An arginine on a short loop between helices sits in the middle of our site, where both antibody chains reach it. It belongs to a type II secretion system F family protein from an Armatimonadota bacterium, possibly a single domain of it.

Here is the target: MTVSPTELDDFTRAFSSRVDSGESLTAVLGTLATTATNPTLSQAAADLVNDLRGGATLSQGMAKHPSVFDDEYRTVIRRGEATGRLDDALRILA

And here is our starting antibody Fv: VH: EVKLVESGGGLVKPGGSLKLSCAASGFTLSKQYISWVRQTPEKRLEWVATIFDDGEFIYSLDSVKGRFTFFRDNARNTLYLQMSSLRSEDTAMYFCSRYSSSSSDNYWGQGTLVTVSS VL: DVLMTQTPLSLPVGLGDQASISCRSSQSPSDILAWLFMEWYLQKPGQSPKLLIYKASNRASGVPDRFSGSGSGTDFTLKISRVEAEDLGVYYCFQADDDGNTFGGGTKLEIK

Predicted structure:
């Protein structure tokens, strides 16, 4: 099932807001996996939790879901991760 | 108050090993991205690595991959950098650093000097 | 890798003068977000670097308003409207890109 731009925007805003509040990435993504109504997006979020727990970076996990997270999205995430500025990266994507 | 304190630097011969520490206080290392940045004798700043909390992953310079290992001890709120196969070009003052855009702050420790010399 | 070229390398100024430092990326960033990861740092003698400017133009906490940053694309500028003795040190620009994180070579601000 295709993820709409609106669905991705809502997902990204929720992601950004909860990271800003200091929640861990795995906790935030776990919540988003259960609350997302689009099953493709829900599954992508669940997969990202597993990837992070397995030691992958967020951008590496997102690369497994290119129909959800395109090249531009992943590039901004990678830059944020590499610099410790992921919160800024999520804000600009939202 | 947020503080970062580096330690463990010293003089070591090429091919040697050294373990650096970054002790944090005023915040919990878990849930934070922490960077190692080094300053060479020529005063150039080089980003070395950024360590992410939620897994065991590290973004690092290609030139240190396989030689530098990063791990944390949450009970001691301390990040470690294990350096091996050291080279003369690794000579630098090593800082750990935390960025917080929510408070418009970037925190650096005082640095710890690593000298790799015959 | 991307090169960050700072000019000048050394900048002698009188107290109260305006100072201007340039930083140029060797890579033309194709994305509109280059400024998001553009920062300026000051390292005073005997101290660690301190953040002055983030997101190209935003002052970090506690930074006086005589510091201002500007620029876009590959060209960024730090200005100090009235240099004070406490502003002496080495200024570094910084940018994250696709291949990693790069500091400029530094500009030493000194009183003539």
């Amino acid at each position: 099932m295709t993820v709409s731009p609106t669905e991705l925007d809502d997902f990204t805003r929720a992601f950004s807001s909860r990271v800003d509040s200091g929640e861990s990435l795995t906790a935030v993504l776990g919540t988003l996996a259960t609350t997302a109504t689009n099953p493709t997006l829900s599954q992508a979020a669940a997969d990202l939790v597993n990837d992070l727990r397995g030691g992958a970076t967020l951008s590496q996990g997102m690369a497994k879901h290119p129909s959800v997270f395109d090249d531009e999205y992943r590039t901004v995430i990678r830059r944020g991760e590499a610099t410790g500025r992921l919160d800024d990266a999520l804000r600009i994507l939202a | 108050e947020v503080k970062l304190v580096e330690s463990g630097g010293g003089l070591v011969k090429p091919g040697g090993s050294l373990k650096l520490s970054c002790a944090a206080s005023g915040f919990t290392l878990s849930k934070q991205y922490i960077s190692w940045v080094r300053q060479t004798p020529e005063k150039r700043l080089e980003w070395v690595a950024t360590i992410f909390d939620d897994g065991e992953f590290i973004y690092s310079l290609d030139s240190v991959k396989g030689r530098f290992t990063f791990f944390r001890d949450n009970a001691r709120n301390t990040l470690y950098l294990q350096m091996s196969s050291l080279r003369s070009e690794d000579t630098a003052m090593y800082f750990c650093s935390r960025y917080s855009s929510s408070s418009s702050d970037n925190y650096w420790g005082q640095g710890t000097l690593v000298t790799v010399s015959s | 890798d991307v090169l960050m070229t700072q000019t000048p390398l050394s900048l002698p100024v009188g107290l109260g003068d305006q100072a201007s430092i340039s930083c140029r990326s060797s890579q033309s960033p194709s994305d509109i977000l280059a400024w998001l990861f553009m920062e300026w740092y000051l390292q005073k003698p005997g101290q660690s670097p301190k953040l002055l400017i983030y997101k190209a133009s935003n002052r970090a906490s506690g930074v006086p308003d005589r510091f201002s940053g500007s620029g876009s694309g590959t060209d960024f500028t730090l200005k100090i409207s009235r240099v004070e003795a406490e502003d002496l040190g080495v200024y570094y620009c910084f940018q994250a890109d696709d291949d990693g994180n790069t500091f400029g070579g530094g500009t030493k601000l000194e009183i003539k």

Every structure and binding effect we discuss is computed, so however plausible, none is a measurement. H: and L: mark heavy and light chain residues, numbered sequentially along each chain; target residues have no prefix.

That arginine is R85. It forms a salt bridge with L:E39 and a hydrogen bond with L:Y41, while H:Y99 and L:F37 lie against it. Each variant makes one change to the best design so far, which we call the template.

Versus the starting template, the H:F52Y variant is probably a far stronger binder. In CDR-H2, phenylalanine rests against L25; tyrosine keeps that contact and adds a hydrogen bond to the L25 backbone. The hydroxyl likely explains the gain, though H:I58 also reaches T57 and L:F37 reaches A89. This becomes the template.

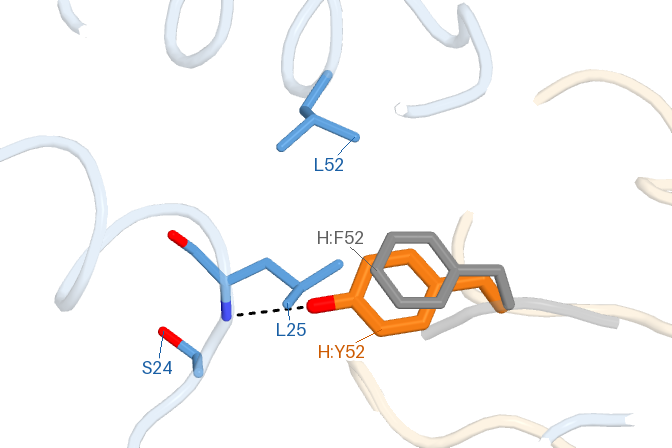
H:F52Y beside S24, L25 and L52, with the old side chain gray, the new one orange and target residues blue. Each close-up shows one of several predicted models, with close polar atoms joined by dashes; a bond that most other predictions lack is treated as absent in the text.

With L:D99S, the antibody is predicted to bind about as before. Neither aspartate nor serine at this CDR-L3 position holds a steady target contact, so we keep the template.

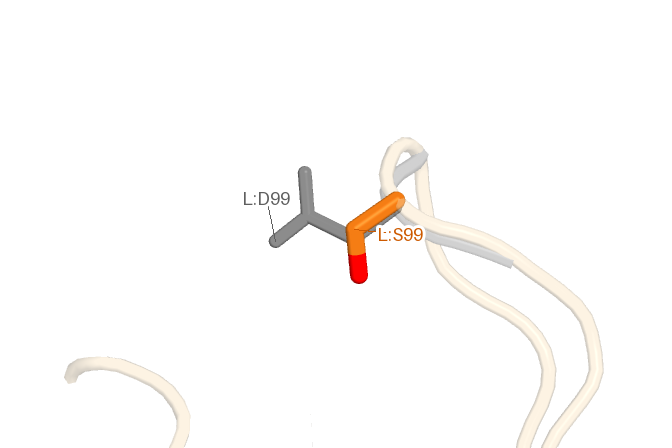
L:D99S, with no target residue close enough to draw.

For H:K31N, the affinity forecast is an improvement on the template. Lysine and asparagine both touch S24 from CDR-H1, and the recently gained T57 and A89 contacts disappear. A shorter, neutral side chain may suit this spot, but the contacts don't explain the gain. We carry it forward alongside H:F52Y.

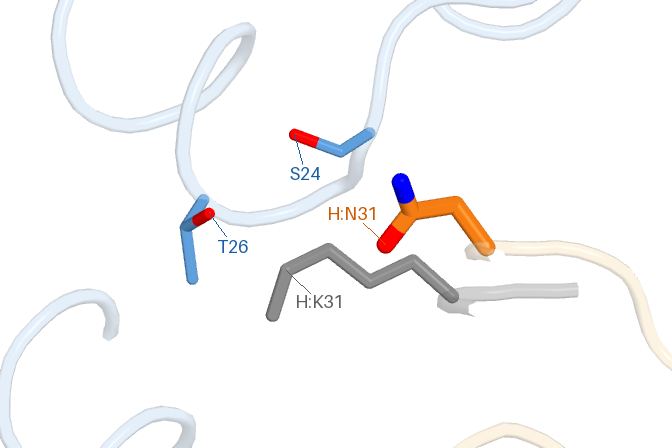
H:K31N near S24 and T26.

L:F94H seems, in the model, to diminish affinity sharply. The CDR-L3 phenylalanine sits against T83, whereas histidine only grazes it. A smaller, more polar ring presumably covers the threonine less well, and a new contact between L:F37 and A89 does not compensate.

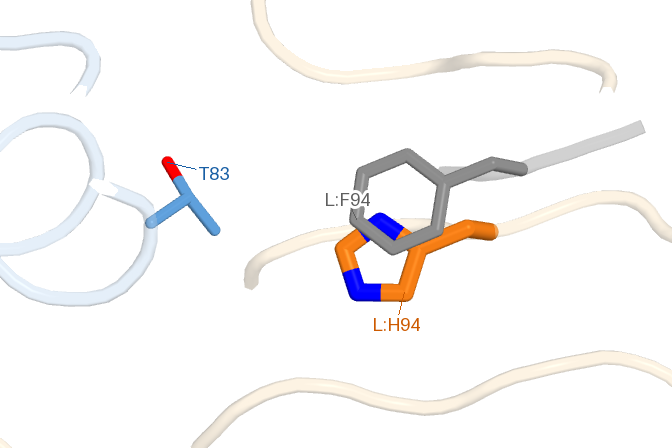
L:F94H next to T83.

Against the template, L:D97G is probably an equally good binder. This CDR-L3 aspartate hydrogen bonds to R79 through its backbone, while glycine hardly meets R79. H:I58 regains T57, perhaps offsetting the loss. The template stands.

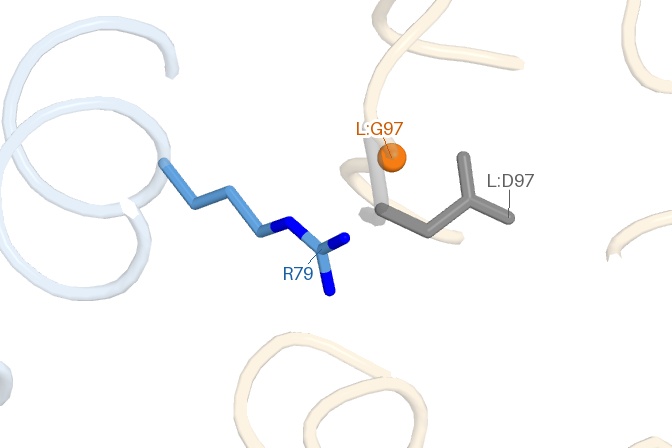
L:D97G next to R79.

Make H:Y99R, and the antibody is expected to bind less readily. In CDR-H3, tyrosine lies against R85 and D88 and hydrogen bonds to D88. Arginine gives up D88 and puts a positive charge beside R85, which also loses its bond to L:Y41. These costs apparently outweigh new contacts from H:S101, H:S103 and L:L36.

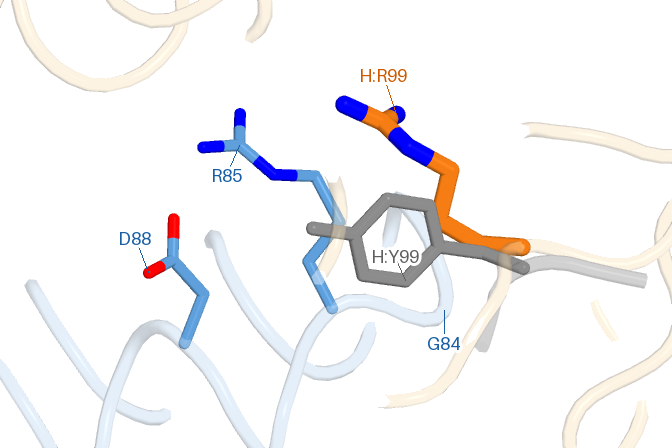
H:Y99R among G84, R85 and D88.

The affinity prediction for H:Q32Y shows no real departure from the template. Glutamine here in CDR-H1 has no steady partner, while tyrosine reaches G22. Next door, H:N31 bonds to the G22 backbone, and H:Y33 adds a contact with L25 and a hydrogen bond to E81. More contacts need not mean a better design, and we leave this change behind.

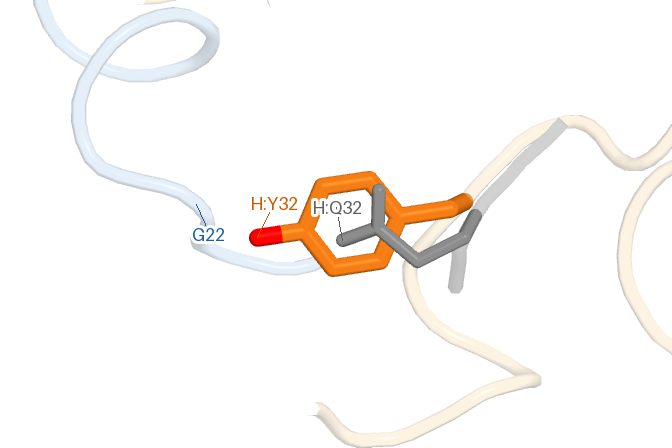
H:Q32Y next to G22.

H:N106R appears to leave predicted affinity intact. The CDR-H3 asparagine only brushes R85; arginine hydrogen bonds to the T83 backbone. L:L33 and L:F37 gain contacts, but L:Y41 lets go of R85, so this may be an even trade. We keep asparagine.

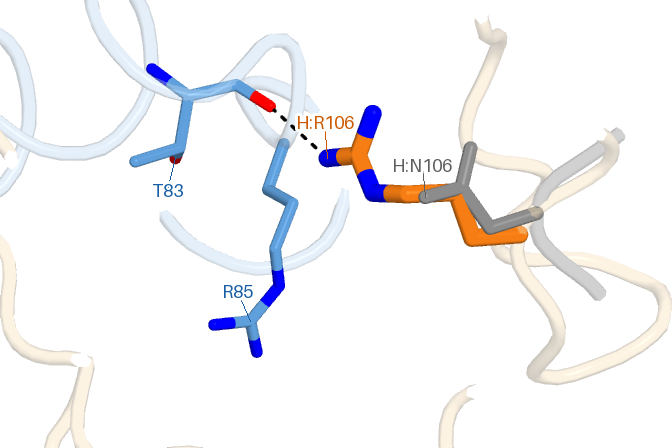
H:N106R near T83 and R85.

Compared with the template, L:L36I probably binds just as well. Leucine and isoleucine both nestle against I92 from CDR-L1, suggesting that either greasy shape serves. Leucine stays.

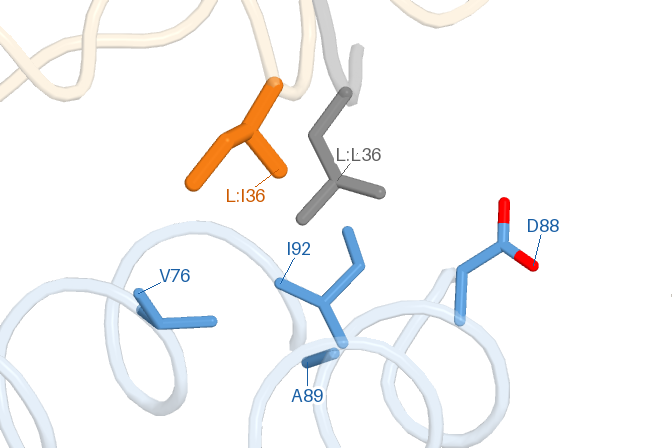
L:L36I among V76, D88, A89 and I92.

Carrying H:I58P, the antibody is predicted to bind less readily. The CDR-H2 isoleucine leans on E81, and proline makes no lasting target contact. Losing that reach is the likely cost, though proline may also constrain the backbone.

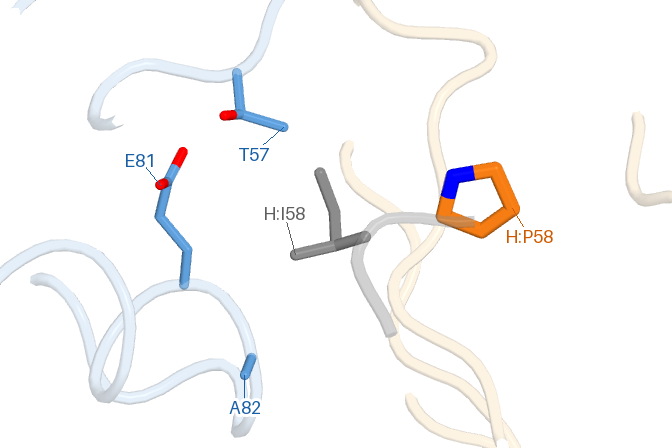
H:I58P near T57, E81 and A82.

For H:Y33K, the computed affinity shows a steep decline. This CDR-H1 tyrosine spans E81, G84 and L86. Lysine instead bonds to the G84 backbone and forms a salt bridge with D87, and the pose shifts. H:D53 gains S24 and L25, but H:T50 loses A82 and H:Y52 loses its hydrogen bond to L25. The broad ring may be what seats the heavy chain.

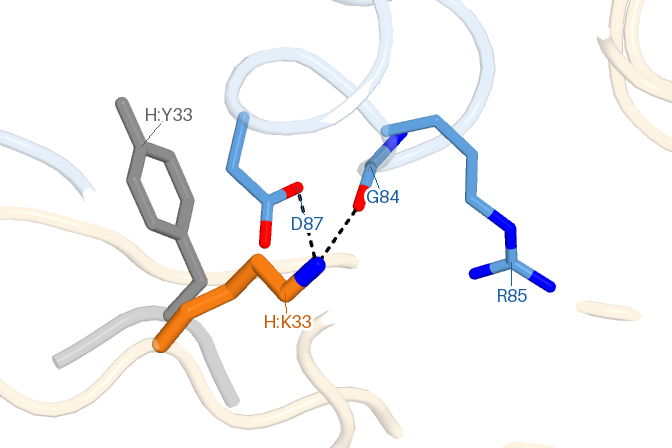
H:Y33K near G84, R85 and D87, with the old binder laid onto the new pose.

L:I32V seems to leave modelled affinity where it is. In CDR-L1, isoleucine only skims E72, V76 and I92, and valine has no steady contact. There is apparently little to lose, and the template stays.

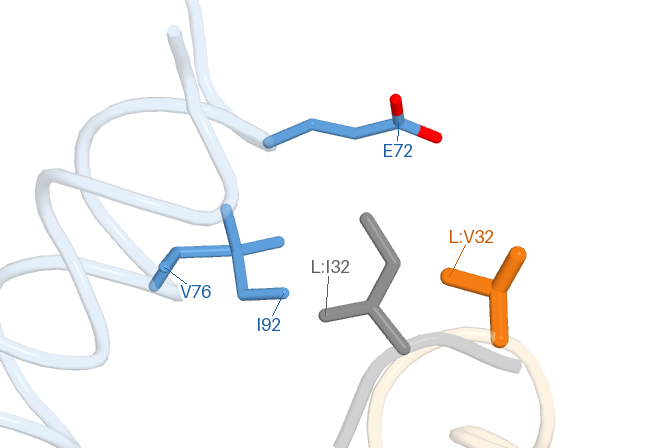
L:I32V near E72, V76 and I92.

Set beside the template, L:D98N is probably an equally good binder. The CDR-L3 aspartate's salt bridge with R78 gives way to a hydrogen bond from the asparagine's backbone. That charge pair looks dispensable, but with nothing gained we retain aspartate.

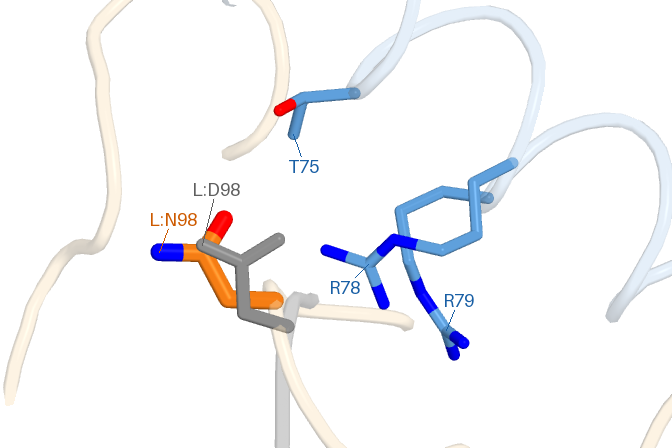
L:D98N near T75, R78 and R79.

With L:E39W, the antibody is expected to bind far less readily. The glutamate in CDR-L1 pairs with R85; with tryptophan, no reliable pose emerges, so we have no new contacts to read. Lost charge, added bulk or both could be responsible.

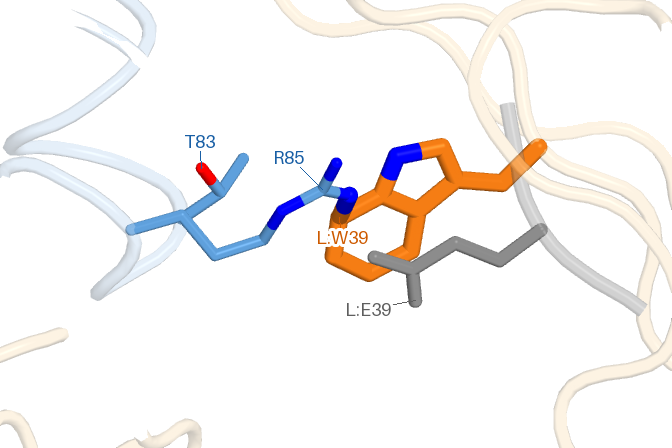
L:E39W near T83 and R85.

The affinity forecast for H:Y99E is a large decline from the template. Glutamate forms a salt bridge with R85, and L:K55 forms one with D88, yet tyrosine's packing and its hydrogen bond to D88 are gone. Since both charges fare worse at this position, we infer that the ring and hydroxyl matter more than charge matching.

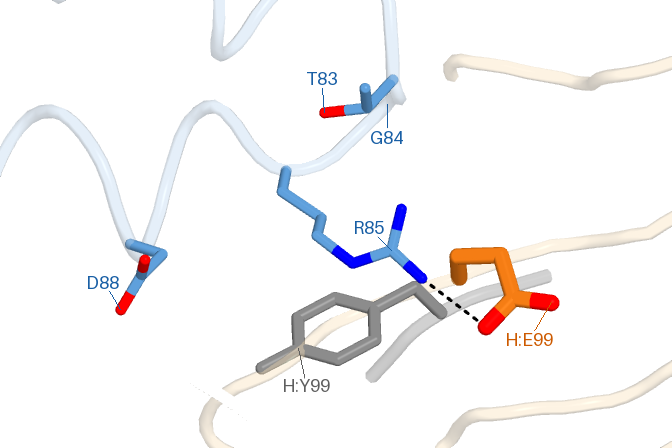
H:Y99E among T83, G84, R85 and D88.

H:Y33Q appears to diminish predicted affinity greatly. Glutamine keeps tyrosine's contacts with G84 and L86 and even bonds to the L86 backbone, but it loses E81, as does H:I58. As with lysine, H:Y52 loses its hydrogen bond to L25. Both results suggest that the ring supports its CDR-H2 neighbours in a way these flexible side chains cannot.

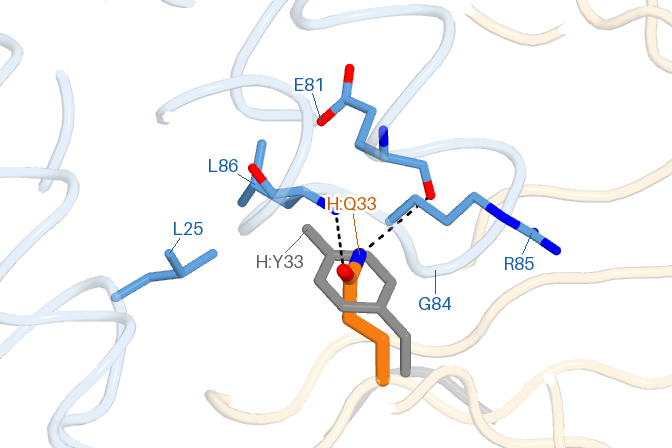
H:Y33Q among L25, E81, G84, R85 and L86.

Our best design, then, carries H:F52Y and H:K31N. It is predicted to bind far better than the start, with a confidently modelled interface.

Here is its sequence: VH: EVKLVESGGGLVKPGGSLKLSCAASGFTLSNQYISWVRQTPEKRLEWVATIYDDGEFIYSLDSVKGRFTFFRDNARNTLYLQMSSLRSEDTAMYFCSRYSSSSSDNYWGQGTLVTVSS VL: DVLMTQTPLSLPVGLGDQASISCRSSQSPSDILAWLFMEWYLQKPGQSPKLLIYKASNRASGVPDRFSGSGSGTDFTLKISRVEAEDLGVYYCFQADDDGNTFGGGTKLEIK

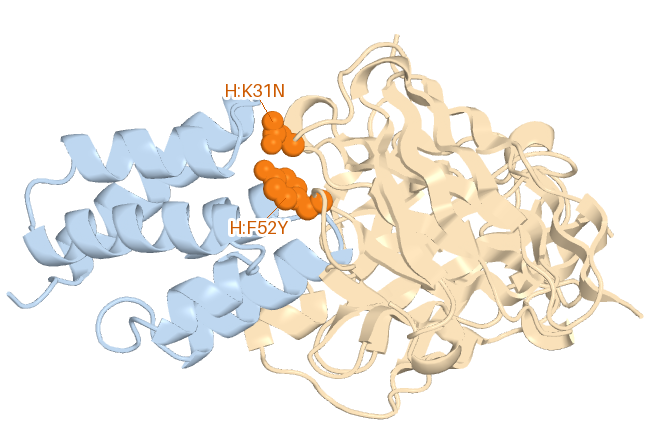
The whole final complex, with the target pale blue, the binder pale orange and side chains that differ from the start as orange spheres.

So what does this target want? The predictions favor aromatic rings along the stretch from E81 to D88: tyrosine at H:33 over E81, G84 and L86, tyrosine at H:99 against R85 and D88, and phenylalanine at L:94 on T83. They favor glutamate at L:39 to meet R85, and isoleucine over proline at H:58 beside E81. Toward S24 and L25, they prefer tyrosine at H:52, able to bond to the backbone, and asparagine over lysine at H:31.

There is latitude at L:32, L:36, L:97 through L:99, H:32 and H:106, where the changes tried make little computed difference. What the predictions warn against is crowding R85 with tryptophan at L:39, or trading a well-seated ring for a polar or charged side chain, even one that makes a new salt bridge.